# Mutations at the interface of a nanobody with Immunity protein 17

The target is Immunity protein 17 from *Chryseobacterium*, or possibly one domain of it. Its site is largely helical, with a hydrophobic patch beside a run of charged and polar residues.

Target sequence: MGIFEVIFQIIFTTLIGNNIYYLVRKIIGDKRSYKEIINSEKEDGWRYGTGMFVMFAFVIFLVKCTS

Starting nanobody (VHH): QVQLVETGGGLVQPGGSLRLSCTASGFFFTFRIMNWVRQAPGKGLEWLSGIFTYDGDSYYADSVKGRFTISRDNAKNTLYLQMNSLQPDDTAVYFCAKTNGNGPYDYGDIGGLDYWGQGTQVTVSS

Predicted starting complex, target first:
Amino acid sequence: MGIFEVIFQIIFTTLIGNNIYYLVRKIIGDKRSYKEIINSEKEDGWRYGTGMFVMFAFVIFLVKCTS
Amino acid sequence: QVQLVETGGGLVQPGGSLRLSCTASGFFFTFRIMNWVRQAPGKGLEWLSGIFTYDGDSYYADSVKGRFTISRDNAKNTLYLQMNSLQPDDTAVYFCAKTNGNGPYDYGDIGGLDYWGQGTQVTVSS
Repeated sequence: MGIFEVIFQIIFTTLIGNNIYYLVRKIIGDKRSYKEIINSEKEDGWRYGTGMFVMFAFVIFLVKCTS
Repeated sequence: QVQLVETGGGLVQPGGSLRLSCTASGFFFTFRIMNWVRQAPGKGLEWLSGIFTYDGDSYYADSVKGRFTISRDNAKNTLYLQMNSLQPDDTAVYFCAKTNGNGPYDYGDIGGLDYWGQGTQVTVSS
């Protein structure tokens, strides 16, 4: 896997996680705007991790629905 | 490492147009607020425009609103500034700059810009 494909995978995973991470932050009282949360470099890993969690949960759902 | 490289500056006649490009690397360009700033000879820095690269939402200083257009291409990690109706007062070094992602942001706050390109010269003269 080339370095450009890894970068694309990280970006796509983070795009998936952005909206769910945003909603979680708002539920726990984060007052920052959408732009402030997405622009946060310290939280890039958390938004990526949220995206990975969603993708993993979806795979588990598919396995359960086909077994 | 963060790198910002501006290109597209040059000499143009009054009323002319010019498009600047800024190629970015070393950070997640798609999730950032990117800016154009200029410095005219012997003057301070003037914030011109900003864009949230994720959704394309953009803002302009009153001095350039209607004449300049900020845009981006996330596939190319490239920021653009289309400058129309150029006048001699637009003569300056034009910088691409990244908004600091480690705190609150405010469009137009030059102090909130953490990484800058080397700049590209734009000269408007007959």

All structures and binding outcomes here are computed, and none has been measured. Numbering is sequential along each chain. Each mutant is compared with its parent, the best design up to that point.

## F31Y + N102D

In the binder, Phe31 of CDR1 rests against target Ile11, Thr14, Leu15 and Ile38, while Asn102 of CDR3 grazes target Glu41 and Lys42. Where both mutations are made, predicted affinity is roughly preserved, and the parent stays. Tyr31 hydrogen-bonds to target Thr14 but leaves Ile11 and Leu15. Asp102 bonds to the target backbone, close to the like charge of Glu41. Gains and costs may cancel.

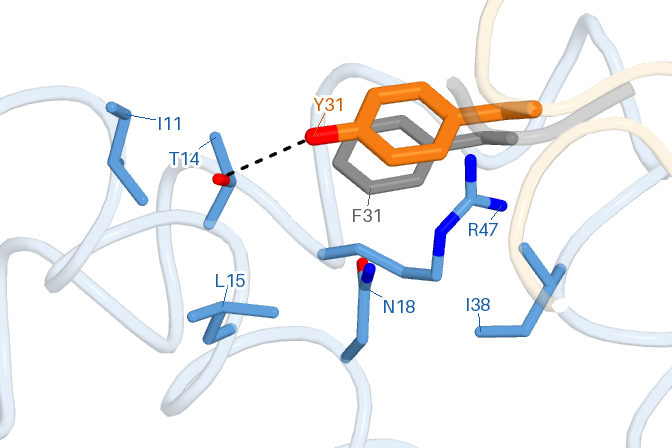
F31Y near target Ile11, Thr14, Leu15 and Ile38, with the old side chain gray, the new one orange and the target blue. Throughout, dashed lines are the polar contacts of just the one model drawn; the discussion ignores those that don't recur across predictions.

## G101N + D114E

In CDR3, Gly101 shares a backbone hydrogen bond with target Glu41, and Asp114 lies near that residue's charge. Against the parent, this mutant is predicted to be a poorer binder. It has no reliable pose; the close backbone approach may leave little room for a side chain at 101.

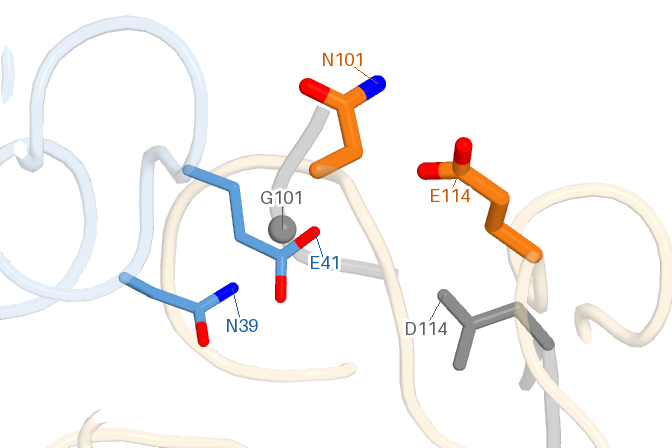
G101N + D114E beside target Asn39 and Glu41.

## P104N + Y107G

The binder's Pro104 and Tyr107 only brush target Glu36 and Lys35, respectively. Modelled binding moves neither clearly up nor down, and the parent is retained. Neither replacement holds a steady contact, suggesting that the original side chains contribute little.

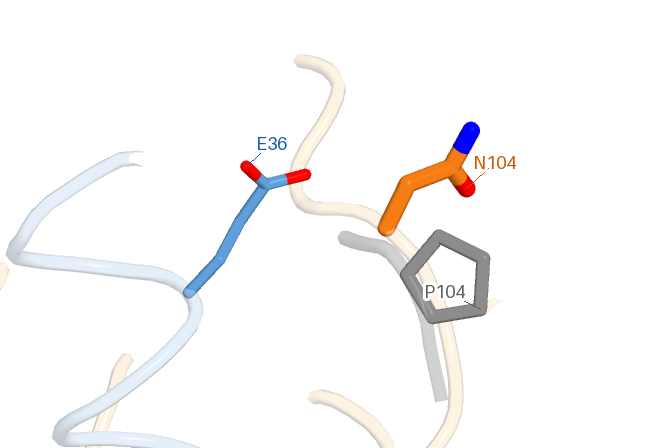
P104N beside target Glu36.

## F31I + F52L

Binder Phe31 covers the hydrophobic patch, and Phe52 of CDR2 lies against target Lys35 and Ile38. Following these mutations, the nanobody is expected to bind more weakly. Its placement is uncertain, but smaller aliphatic groups may fail to replace the broad surfaces of the rings.

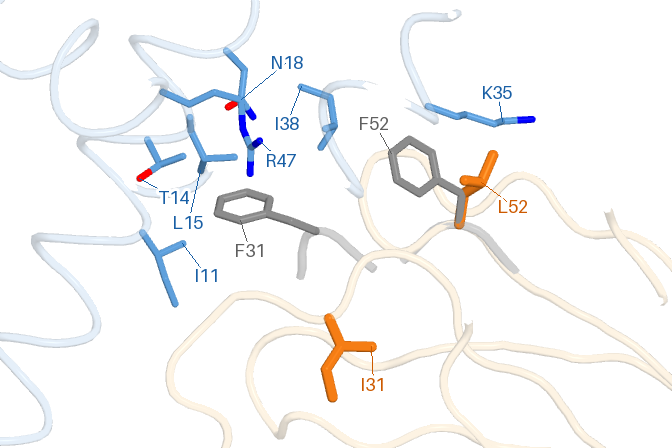
F31I + F52L laid onto the parent's pose, near target Leu15, Lys35 and Ile38.

## F31M + G101T

This pair alters binder Phe31 on the hydrophobic patch and Gly101 beside target Glu41. The predicted outlook for binding is negative, and no dependable complex emerges. Flexible methionine may pack less well than a ring, or branched threonine may strain the loop.

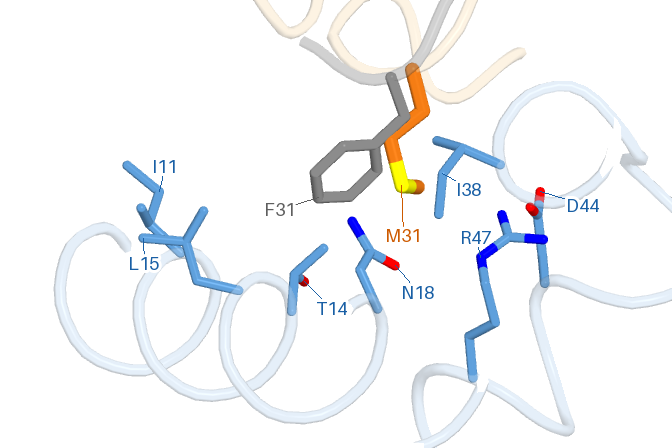
F31M among target Ile11, Thr14, Leu15 and Ile38.

## F31V + G101R

The same binder residues, one packing and one backbone-bonded, now become valine and arginine. The pair reduces predicted binding and leaves the contacts unresolved. Valine may be too short to span the patch, and arginine too bulky for the place of glycine.

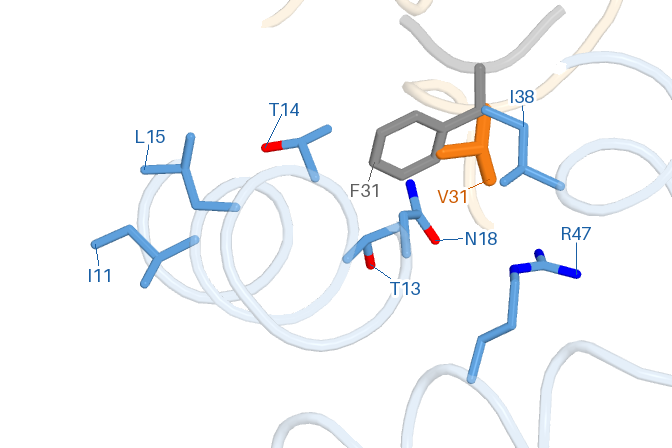
F31V among target Ile11, Thr14, Leu15 and Ile38.

## R32Y + Y54G

Binder Arg32 forms salt bridges with target Glu41 and Asp44 and bonds to the backbone of Ile38. Binder Tyr54 leans on target Leu15 and Tyr34. Where both are replaced, computed affinity falls, with no trustworthy pose. Losing the positive charge is a plausible cause, though glycine also removes packing surface from CDR2.

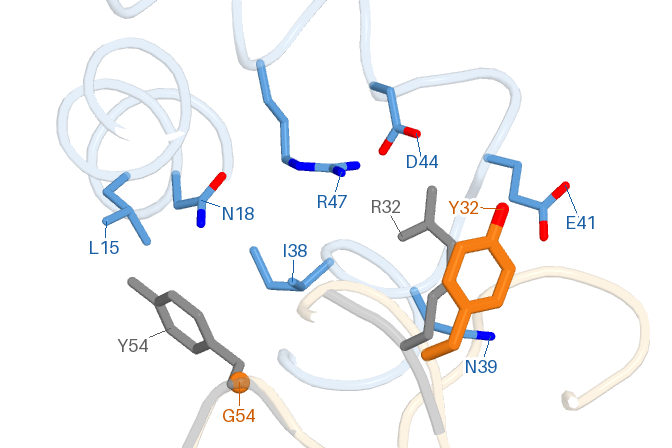
R32Y + Y54G laid onto the parent's pose, near target Leu15, Glu41 and Asp44.

## D57I + N102P

Asp57 of CDR2 pairs with the charge of target Lys35, while binder Asn102 skims target Glu41 and Lys42. These mutations are predicted to leave a poorer binder than the parent. The geometry is unsettled, but isoleucine cannot form the salt bridge, and proline may distort CDR3.

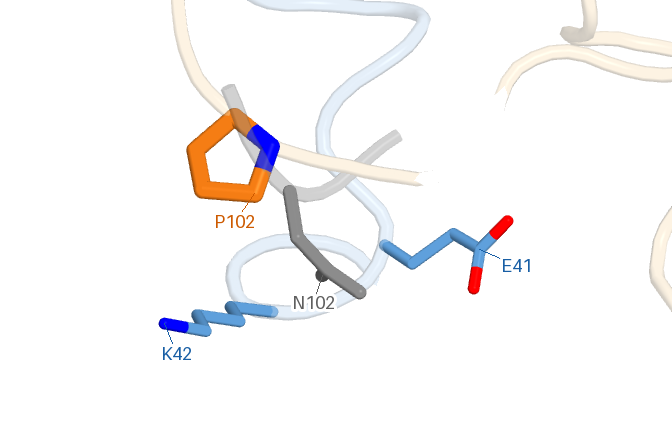
N102P laid onto the parent's pose, beside target Glu41 and Lys42.

## T30I + P104Y

Thr30 of CDR1 has no steady target contact, and Pro104 of CDR3 scarcely reaches target Glu36. Per the model, binding moves sharply upward, and this mutant becomes the parent. Ile30 lightly meets target Ile11 and Leu15, and Tyr104 lies against the target's Arg32. Other contacts shift, with binder Phe52 gaining target Tyr34 and binder Tyr54 bonding to target Asn18. Broader packing probably helps, though neither mutation can be credited alone.

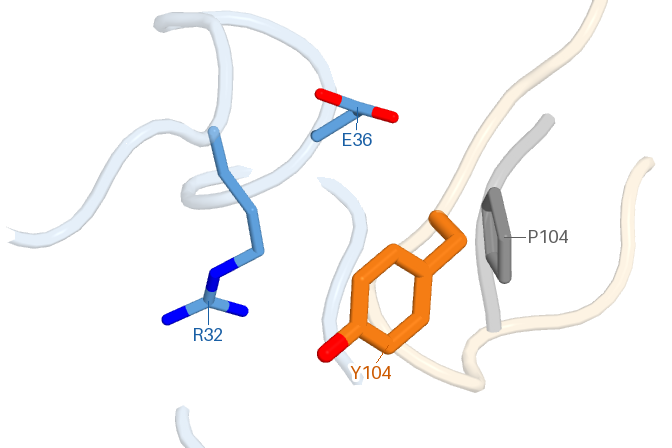
P104Y beside target Arg32 and Glu36.

## K98H + G103D

Binder Lys98 forms a salt bridge with target Glu41, and Gly103 of CDR3 sits at the fringe of target Arg32, Glu36 and Ser40. Following the mutations, the nanobody is predicted to bind far more weakly and cannot be placed reliably. Mostly neutral histidine probably forfeits the bridge, while aspartate may repel target Glu36.

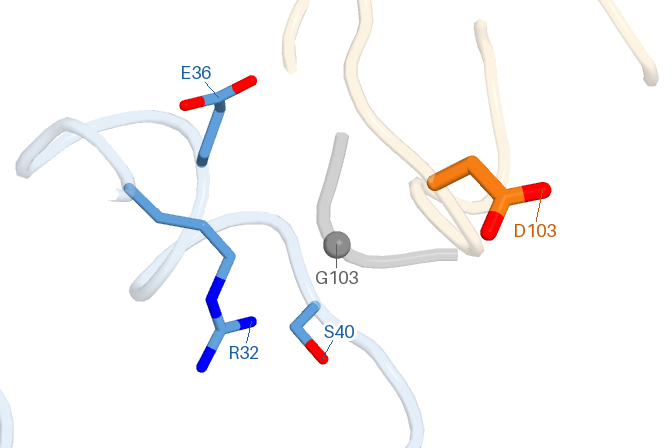
G103D laid onto the parent's pose, near target Arg32, Glu36 and Ser40.

## Y54L + Y107P

Binder Tyr54 contacts target Leu15 and Tyr34 and hydrogen-bonds to Asn18, whereas binder Tyr107 has no stable target partner. The computed outlook is strongly positive, and both mutations are carried forward. Leu54 only grazes those target residues and Ile38, Pro107 makes no steady contact, and binder Phe28 regains target Ile10. These contacts do not explain so large a gain.

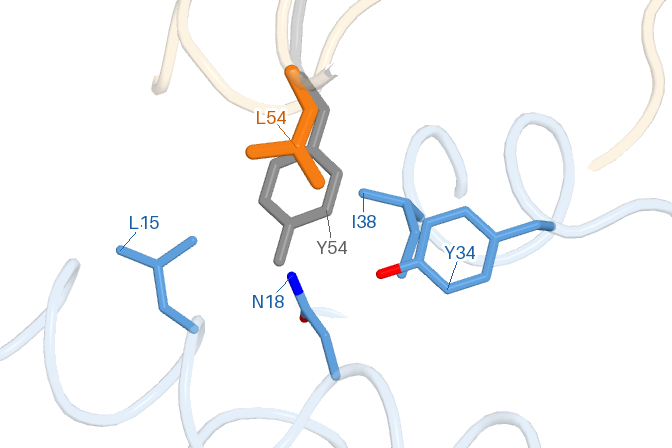
Y54L among target Leu15, Asn18, Tyr34 and Ile38.

## L54Y + Y105F

The binder's lightly engaged Leu54 reverts to tyrosine, and its Tyr105, lying against target Lys35 and Glu36, loses a hydroxyl. In this binder, the pair greatly reduces predicted binding. Tyr54 recovers its packing and its bond to target Asn18, and Phe105 keeps the contacts of Tyr105. Since Pro107 remains, the result suggests that leucine suits position 54 better, although the lost hydroxyl may also matter.

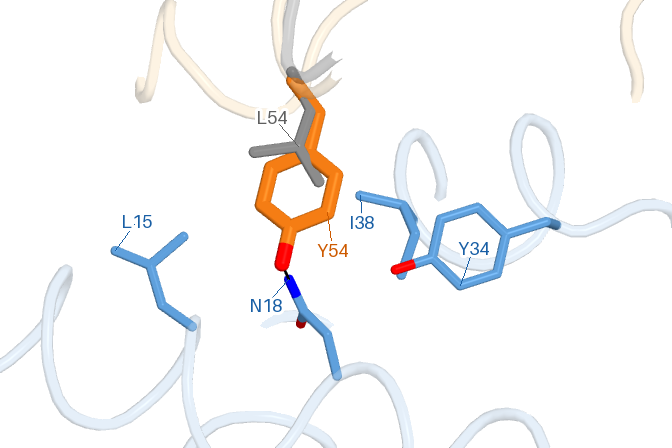
L54Y among target Leu15, Asn18, Tyr34 and Ile38.

## F52Y + N102G

Binder Phe52 nestles against target Tyr34, Lys35 and Ile38, while binder Asn102 just reaches target Lys42. Where these mutations are made, modelled affinity drops steeply. Tyr52 contacts target Lys35 and Asn39, and Gly102 brushes target Glu36 and Ser40. Binder Phe31 and Arg32 both lose hold of target Ile38. The added hydroxyl may fit this nonpolar spot poorly, or glycine may loosen CDR3.

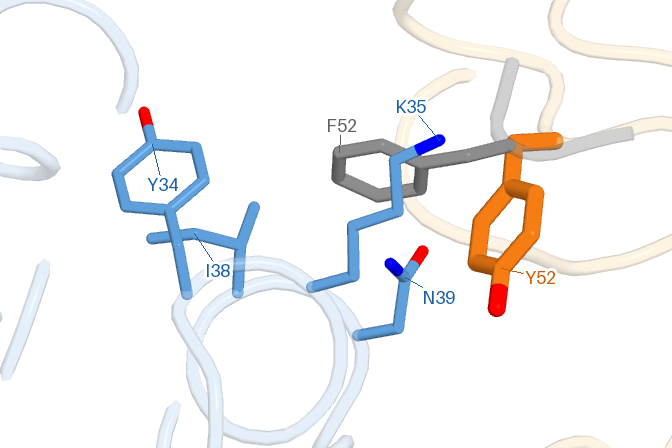
F52Y among target Tyr34, Lys35, Ile38 and Asn39.

## F52Q + G103E

Binder Phe52, against target Tyr34, Lys35 and Ile38, changes together with binder Gly103, near target Glu36. The mutant is predicted to be a much poorer binder than the parent, with no credible pose. A polar group at 52 may again be unwelcome, as may an acid at 103.

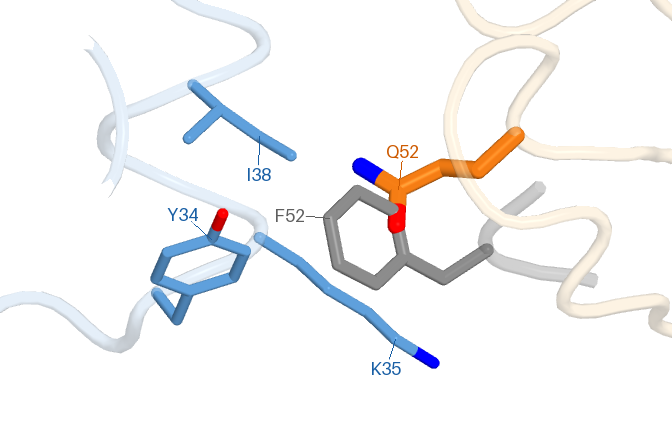
F52Q among target Tyr34, Lys35 and Ile38.

## R32T + Y105V

Binder Arg32 bridges target Glu41 and Asp44, and binder Tyr105 covers target Lys35 and Glu36. Per the model, binding moves far downward. The new contacts cannot be assigned, but threonine lacks the charge and valine the flat surface that these positions seem to need.

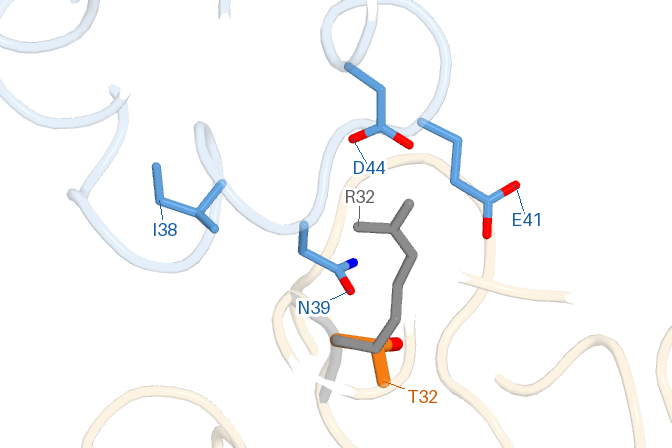
R32T laid onto the parent's pose, near target Ile38, Glu41 and Asp44.

## F31L + I33S

In CDR1, Phe31 meets target Thr14, Leu15 and Ile38, while Ile33 rests on target Lys35 and Asn39 and bonds to the latter through its own backbone. Following the mutations, binding is expected to be much weaker. No arrangement is well supported, and the loss of nonpolar surface at either position could be responsible.

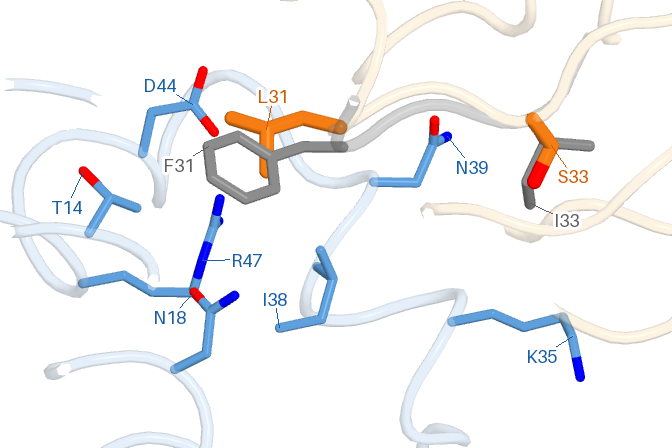
F31L + I33S laid onto the parent's pose, near target Thr14, Lys35, Ile38 and Asn39.

## Y104H + Y105R

In CDR3, Tyr104 lies on the target's Arg32, and Tyr105 on target Lys35 and Glu36. The predicted outlook is negative. His104 keeps the contact and adds a hydrogen bond to target Glu36, but Arg105 hardly reaches that residue. Binder positions 33, 59 and 105 all lose target Lys35, which probably outweighs the new bond.

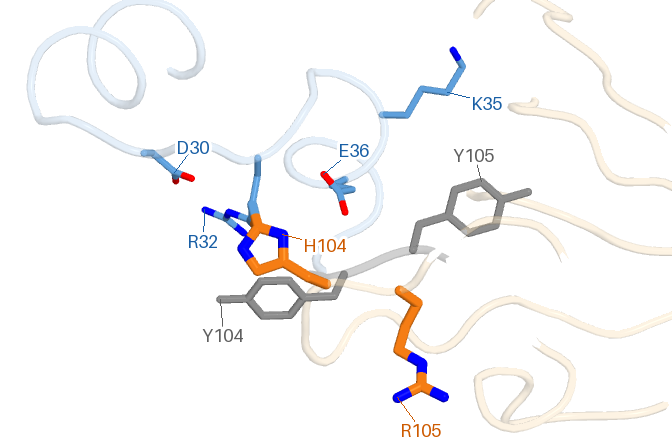
Y104H + Y105R beside target Arg32, Lys35 and Glu36.

## T30I + Y54L + P104Y + Y107P

The best design of the series carries these four mutations. It is predicted to bind far better than the start, with a moderately confident interface.

Final sequence: QVQLVETGGGLVQPGGSLRLSCTASGFFFIFRIMNWVRQAPGKGLEWLSGIFTLDGDSYYADSVKGRFTISRDNAKNTLYLQMNSLQPDDTAVYFCAKTNGNGYYDPGDIGGLDYWGQGTQVTVSS

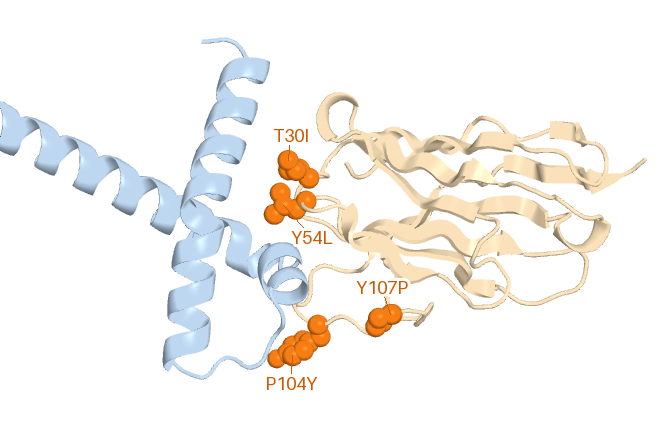
The final complex, with the target pale blue, the binder pale orange and the side chains that differ from the start as orange spheres.

## What the target wants from a binder

The predictions favor nonpolar packing bordered by complementary charges. Binder Phe28 and Phe31 cover the hydrophobic patch, while Ile33 and Phe52 meet the target helix bearing Tyr34, Lys35 and Ile38. Positive side chains at binder positions 32 and 98 pair with target Glu41, the former also with Asp44. Binder Asp57, Tyr59 and Tyr105 surround target Lys35. The best combination adds an aromatic ring at 104, aliphatic residues at 30 and 54, and proline at 107.

Because the mutations come in pairs, individual preferences remain inferences. With that limit, the predictions argue against nonaromatic residues at binder position 31, replacing Phe52 or Tyr105, removing salt bridges, adding a side chain at 101, and placing an acid at 103.